The starting design was a 63-residue minibinder modelled against a flagellar basal body-associated FliL family protein from Saccharospirillaceae. All structures and changes in binding described here came from computation, not experiment.

Target sequence: MLPLSHIVKPFHLLSLAGMLCFCLSLPAGAEDAVATGPTYVELEPSFTINYGEGSRLRYLQASISLLVPDGKAALEVSTHSDAIRHEIIMLISAQDRETLTSTTGRSELQTQLLEQIQGYMEQETGAPQVDRVLFTAFVIQG

Starting binder sequence: QYMIYLDFYENLDKAGKRRMYERNLKFLKEVRDRLDDDDDNKDFLADLDAMIKDTEEKIKALQ

The predicted pose of the binder on its target:
Amino acid sequence: MLPLSHIVKPFHLLSLAGMLCFCLSLPAGAEDAVATGPTYVELEPSFTINYGEGSRLRYLQASISLLVPDGKAALEVSTHSDAIRHEIIMLISAQDRETLTSTTGRSELQTQLLEQIQGYMEQETGAPQVDRVLFTAFVIQG
Amino acid sequence: QYMIYLDFYENLDKAGKRRMYERNLKFLKEVRDRLDDDDDNKDFLADLDAMIKDTEEKIKALQ
């Protein structure tokens, strides 16, 4: 029997609870609590994108979410969020107004974004990572 | 002329619905804050304010 084990218990009553939380205070603790099934990753902040031709200023604002299969995919998306954001901006800004204002056009655009993001993620991480792209809110200047 | 579209996820629990409405509310307020309060925007601002109020009431109903 080790007498020091009994002394250590009383010395660390408060700090043991705090130390366990602090040992997990690094990102690993948050990652361990990540969902094991499909979840939505919202791309924050919302998107403000200029589009169209010529000198006429037009903009849209969109809230975009990605459906991912698990928490590991959510981490990969978060790690690559700037590149994903760039892909979204480039594709949306190239669209005409008729596409952006029609339900069919927005649905086709979501499919195009999905394929483009999946291609990027496959190249960078070895897997597509994203199952769907959703425009959860969308305002467009007509 | 402005147009606004909101989509809602299906099959969310109470906490998921609250987060969705809170996100939508934040988006609506950001749109509101970017618009000038002039005659050209009057009808859209009225619609936007109604959507904000409706979203706030839905959040309150889930508390």

The binder's first strand lay alongside a target strand, with M3 and Y5 making backbone hydrogen bonds to target I140 and F138. The flanking loop residues Q1 and D7 extended this pairing to target G142 and T136. From the binder's first helix, F27 rested on a patch that included target A62, A137 and V139, while R23 formed a salt bridge with target E42.

The first variant carried Y2H, and its predicted effect on binding, judged against the starting design, was an improvement. In the loop before the binder's strand, the tyrosine had leaned on target Y59 and Q141, whereas the smaller histidine only grazed target I140 and Q141. Binder M3 gained contacts with target R106 and F138, and binder Q1 gained a backbone hydrogen bond to target R97, although binder Y5 lost its contact with R106. The benefit may therefore have come from how the neighbors settled. Y2H was carried forward.

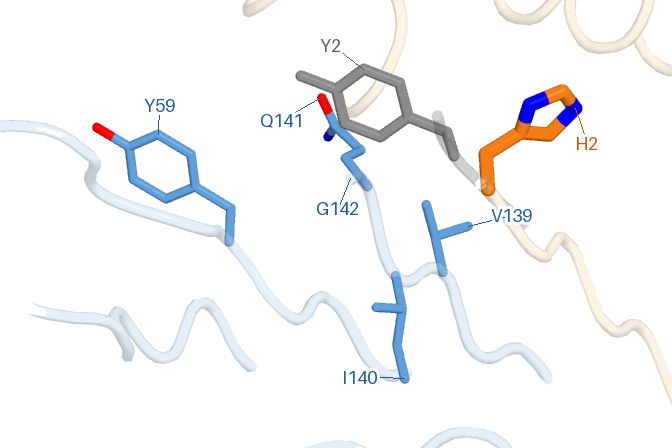
Close-up of Y2H, with the old side chain in gray, the new one in orange, and target Y59, I140, Q141 and their neighbors in blue. Here and below, any dashes link polar atoms that lie close in one sampled model; the text counts only contacts that most of the models share.

Applied to the best design so far, R23Y was predicted to disfavor binding strongly. In that design, this helix arginine formed salt bridges with target E42 and E44 and hydrogen bonds with target S63, S65 and the I64 backbone. Tyrosine still touched both glutamates and made hydrogen bonds of its own, but a neutral ring cannot form salt bridges. Losing the positive charge beside an acidic patch probably contributed to the decline, and the arginine stayed.

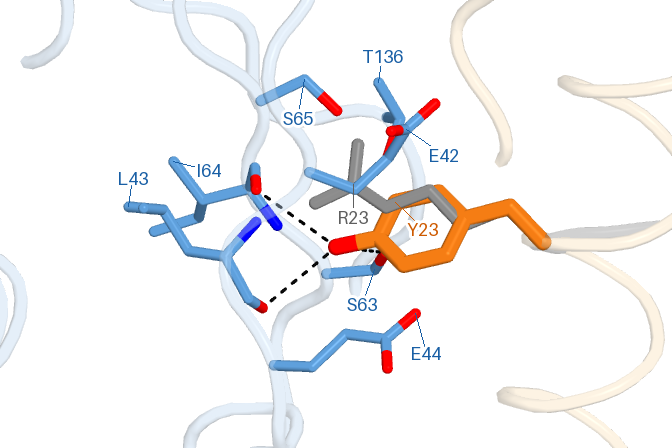
R23Y near target E42, E44, S63 and S65, with the earlier binder superimposed on the new pose.

Calculations indicated that M3E greatly disfavored complex formation. The methionine, in the binder's strand, had nestled against target R106, F138 and I140, and with glutamate there the binder could not be placed reliably. A carboxylate may be costly beside these largely nonpolar surfaces, at least in this version of the binder, but there were no dependable new contacts to support that reading. The variant was dropped.

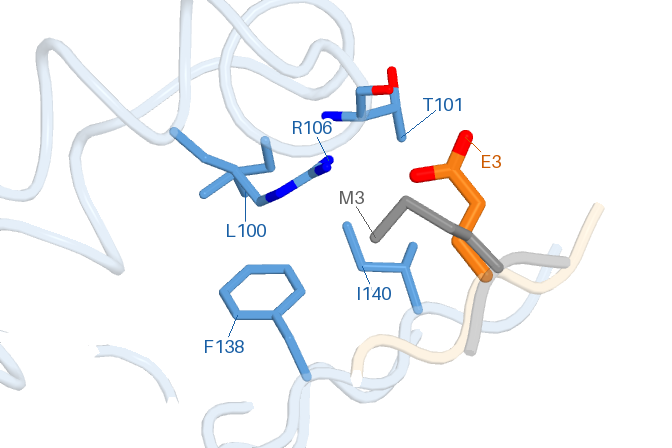
M3E laid onto the earlier design's pose, beside target T101, R106, F138 and I140.

With the mutation Y5P, the binder was expected to hold the target far less strongly. Y5 had both pressed against target F138 and paired with its backbone, and the proline variant yielded no trustworthy bound arrangement. Proline lacks an amide hydrogen and restricts backbone geometry, so it probably disrupted the pairing of the strands. Y5 was retained.

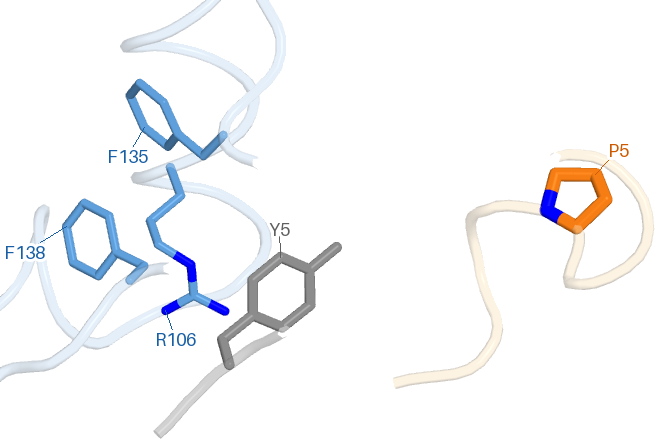
Y5P laid onto the earlier design's pose, beside target R106, F135 and F138.

The computed effect of R23I, relative to the best design so far, was a large reduction in binding. Isoleucine preserved contact with target E42 but none of the arginine's salt bridges or hydrogen bonds. Binder L12 and M20 picked up contacts with target Y40, while binder M3 lost those with target R106 and F138. A short hydrocarbon side chain seemed a poor match for the glutamates and serines facing this part of the helix, and it was not adopted.

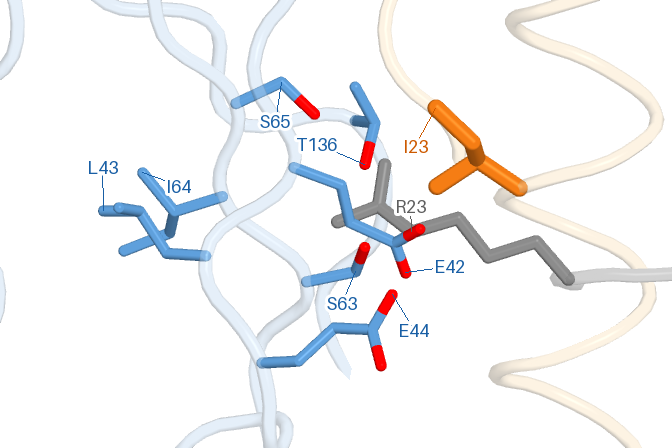
R23I and the surrounding target residues, including E42, E44, S63 and S65.

Introduced into the same design, L6M disfavored binding in the model. This loop residue, just past the binder's strand, lay against target A137 whether it was leucine or methionine. Nearby, target R106 exchanged its contact with binder M3 for one with binder Y5. These small differences did not clearly explain the result, and leucine remained.

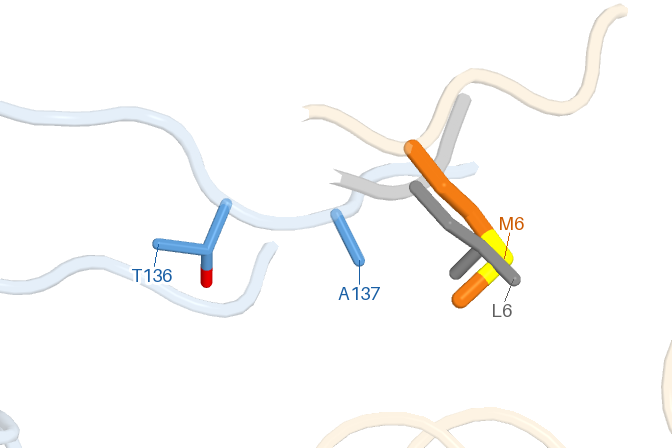
L6M beside target T136 and A137.

The calculations showed that Y9F and N24R together favored complex formation. In the binder's loop, Y9 had touched target Y40, L134 and T136 and hydrogen-bonded to target E42 and S65. Phenylalanine, lacking the hydroxyl, kept only the contacts with L134 and T136. On the helix, N24 had scarcely reached the target, whereas the longer arginine donated a hydrogen bond to the backbone of target T136. The binder also shifted, so that D7 gained a hydrogen bond to target Q110 and lost its pairing with T136, and R23 lost its salt bridge to target E44. Neither mutation could be credited alone, and both were carried forward.

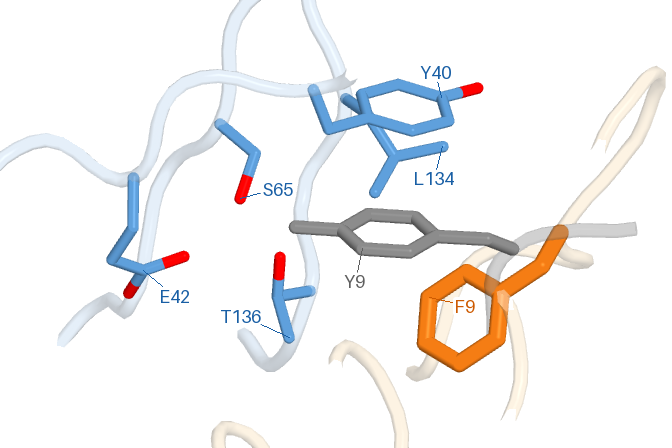
The Y9F mutation with target Y40, E42, S65, L134 and T136.

When this new best design received Y5F, it was predicted to bind much less strongly. The strand tyrosine had contacted target R106, F135 and F138. Phenylalanine kept the backbone pairing but traded F135 for target T101 and I140 as the binder moved. Binder M3 came away from the side chains of target F138 and I140, and binder Q1 lost its backbone bond to target G142. The hydroxyl may have helped to position the ring, although it had no evident hydrogen bond to the target in the parent design. The mutation was discarded.

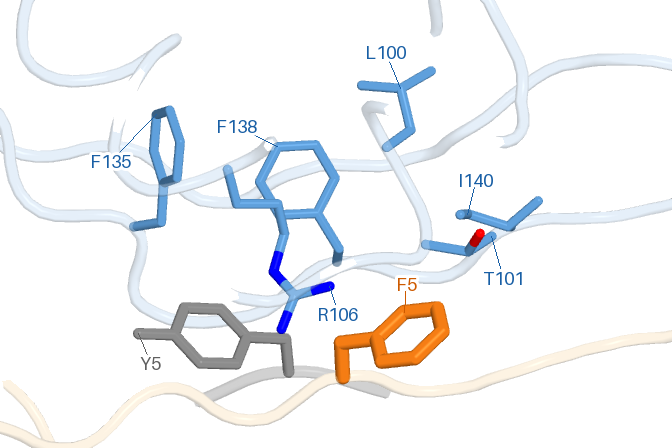
Y5F among target T101, R106, F135, F138 and I140.

Judged against the best design so far, E10P improved predicted binding. The loop glutamate had only brushed target Y40 and R132, whereas the proline's backbone accepted a hydrogen bond from Y40. Next door, binder F9 gained contacts with target Y40, S65 and F135. Outside the paired strand, proline's rigidity may have held the loop in a shape that seated F9 more fully. E10P was kept.

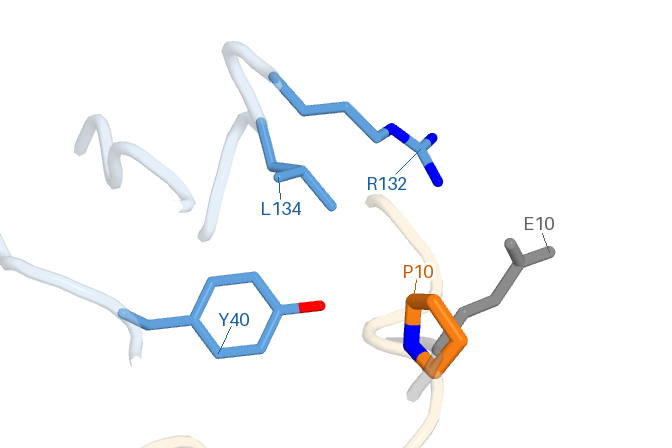
E10P with target Y40, R132 and L134.

Applied together to that design, M3E and N11G were roughly neutral for modelled binding. Glutamate preserved the strand's backbone bond to target I140 and touched target T101, giving up methionine's packing against target R106, F138 and I140. Binder position 11, in the loop, had no lasting contact before or after. M3E had been very damaging earlier, so either N11G or the mutations accumulated since then presumably made it tolerable. Neither change was carried forward.

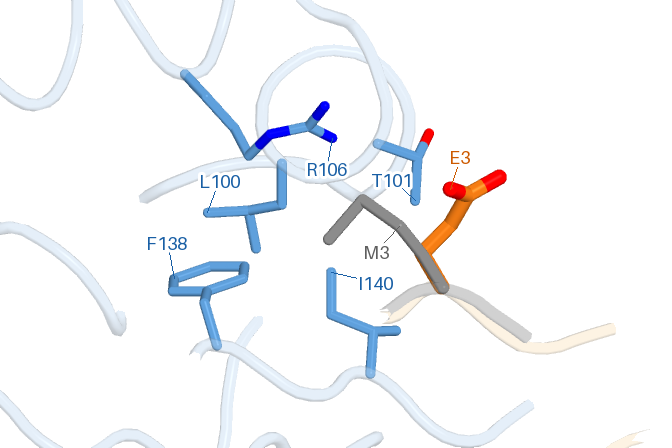
The M3E mutation with target L100, T101, R106, F138 and I140.

Calculations on R23I, now made in the updated design, indicated that it disfavored complex formation. By this stage the arginine merely rested against target E42, and isoleucine touched both E42 and target T136. Elsewhere, binder F9 lost target Y40 and S65, and binder D7 lost target L134. The penalty was smaller than before, perhaps because there were no longer salt bridges to lose. Arginine again stayed.

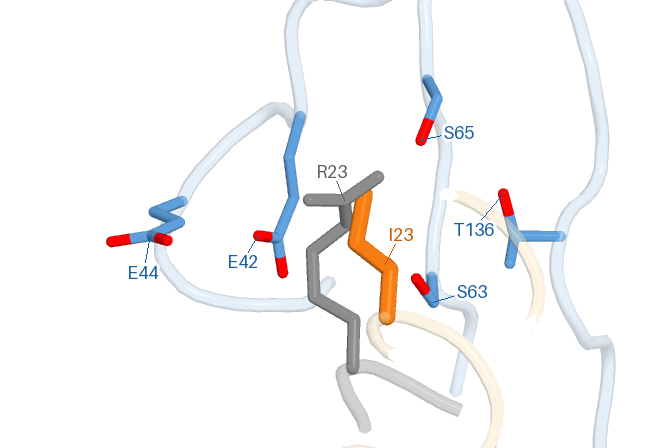
R23I with target E42, E44, S63, S65 and T136.

With K26R, the binder was expected to bind about as strongly as the best design so far. The lysine, on the first helix, had made no consistent contact, while arginine reached target E44 to form a salt bridge. Such pairs often yield little when they must compete with water, which may explain the lack of benefit. The mutation was not kept.

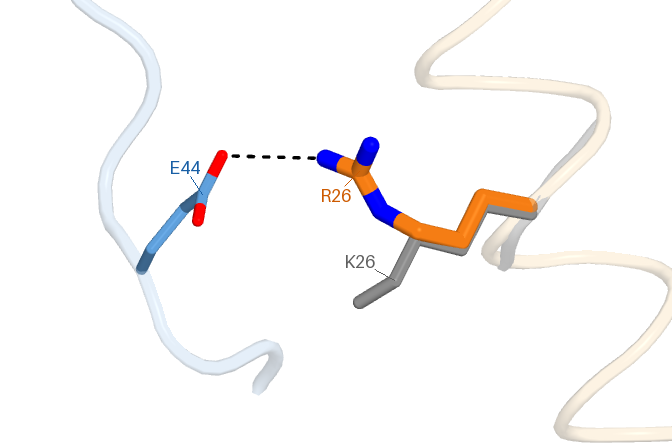
K26R and target E44.

The predicted effect of D7A was a large loss of binding. This loop aspartate had hydrogen-bonded to target Q110 and the backbone of target F135, while lying against target L134 and F135. Alanine lost those interactions and paired its backbone with target T136 instead, and binder Y5 and F9 also lost contacts. The carboxylate appeared to anchor the loop in a position that served both aromatic neighbors, and D7 was retained.

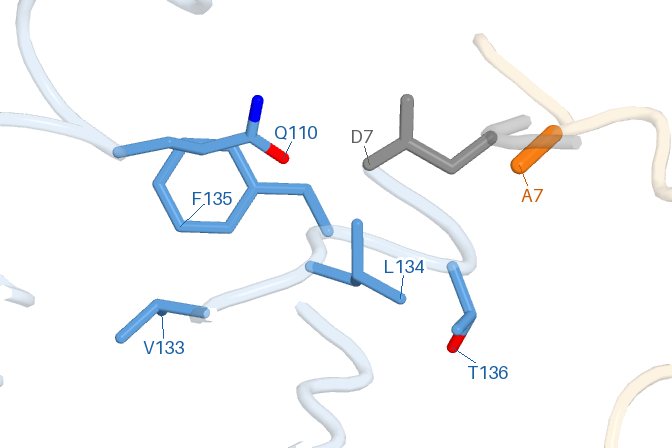
D7A with target Q110, L134, F135 and T136.

Made in the best design so far, Y5P sharply disfavored computed binding. The tyrosine had engaged target R106, F135 and F138, but proline maintained no contact at all, and even binder M3 lost its backbone bond to target I140. This again suggested that proline was incompatible with pairing at this point in the strand. The variant was set aside.

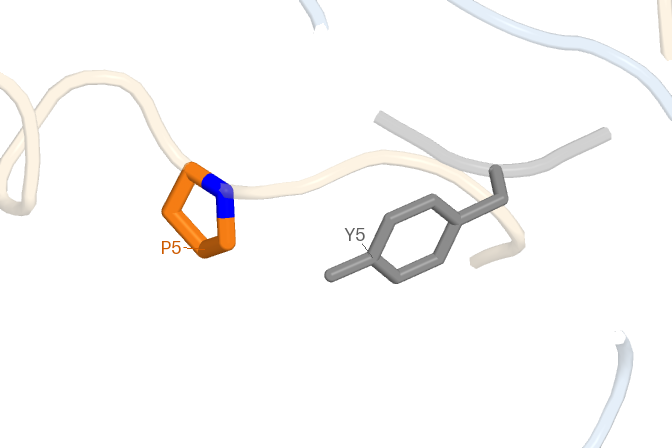
Close-up of Y5P, with the earlier binder superimposed on the new pose.

According to the calculations, the combination of F27A and L35M was about neutral toward complex formation. On the helix, F27 had covered target S46, Q61, A62, S63, A137 and V139, whereas alanine made only a backbone hydrogen bond to Q61. In the following loop, methionine kept leucine's contact with target Q141 and added target Y59. Binder E30 also gained a hydrogen bond to target Q61, and binder V31 reached target V139. Either these gains offset the missing ring or the ring contributed less than its footprint suggested. The pair was not adopted.

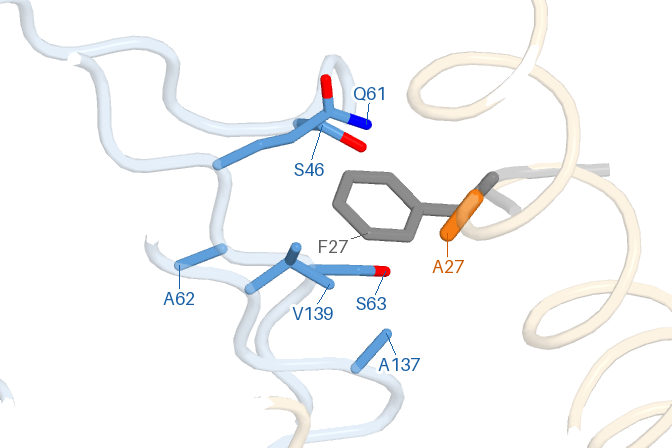
The F27A mutation with target S46, Q61, A62, S63, A137 and V139.

Carrying D7Y, the binder was predicted to bind far more weakly than the best design so far. Tyrosine hydrogen-bonded to target R106 but lost the aspartate's bonds to target Q110 and F135, and its backbone paired with target T136, as alanine's had. The binder shifted, and M3 lost its packing against target R106, F138 and I140. Since both a small and a bulky replacement fared badly, the site seemed to prefer aspartate's short reach and hydrogen bonding. D7 stayed.

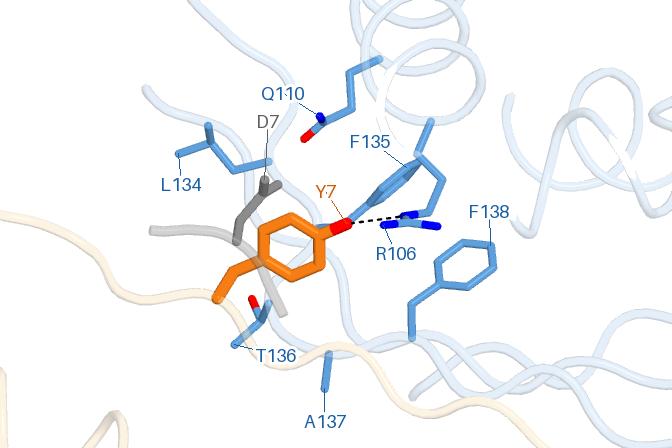
D7Y among target R106, Q110, L134, F135 and T136.

The best design overall combined Y2H, Y9F, N24R and E10P. Its interface was modelled with confidence, and its predicted binding was far better than that of the starting design.

Final binder sequence: QHMIYLDFFPNLDKAGKRRMYERRLKFLKEVRDRLDDDDDNKDFLADLDAMIKDTEEKIKALQ

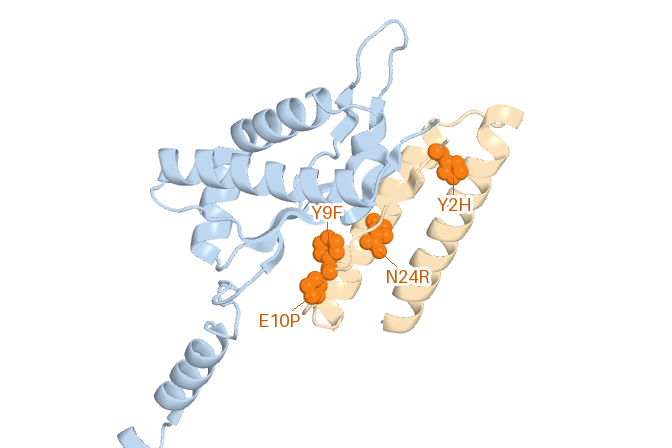
The whole final complex, with the target in pale blue, the binder in pale orange and the side chains that differ from the start as orange spheres.

For this target, the predictions favored a binder strand paired with target F138 and I140, followed by a loop fitted against target Y40, L134 and F135. The clearest preferences in the binder were for tyrosine at position 5, where neither proline nor even phenylalanine would substitute, and for aspartate at position 7, within reach of target Q110 and the F135 backbone. Arginine was preferred to tyrosine or isoleucine at position 23, facing target E42, and leucine to methionine at position 6. Histidine at 2, proline at 10, and phenylalanine at 9 together with arginine at 24 all improved predicted binding. Methionine was the safer choice at position 3, although both it and F27 could be replaced when other mutations were present, and an added salt bridge from position 26 brought no clear gain. Above all, the predictions argued against breaking the strand pairing or removing the polar groups of binder Y5, D7 and R23.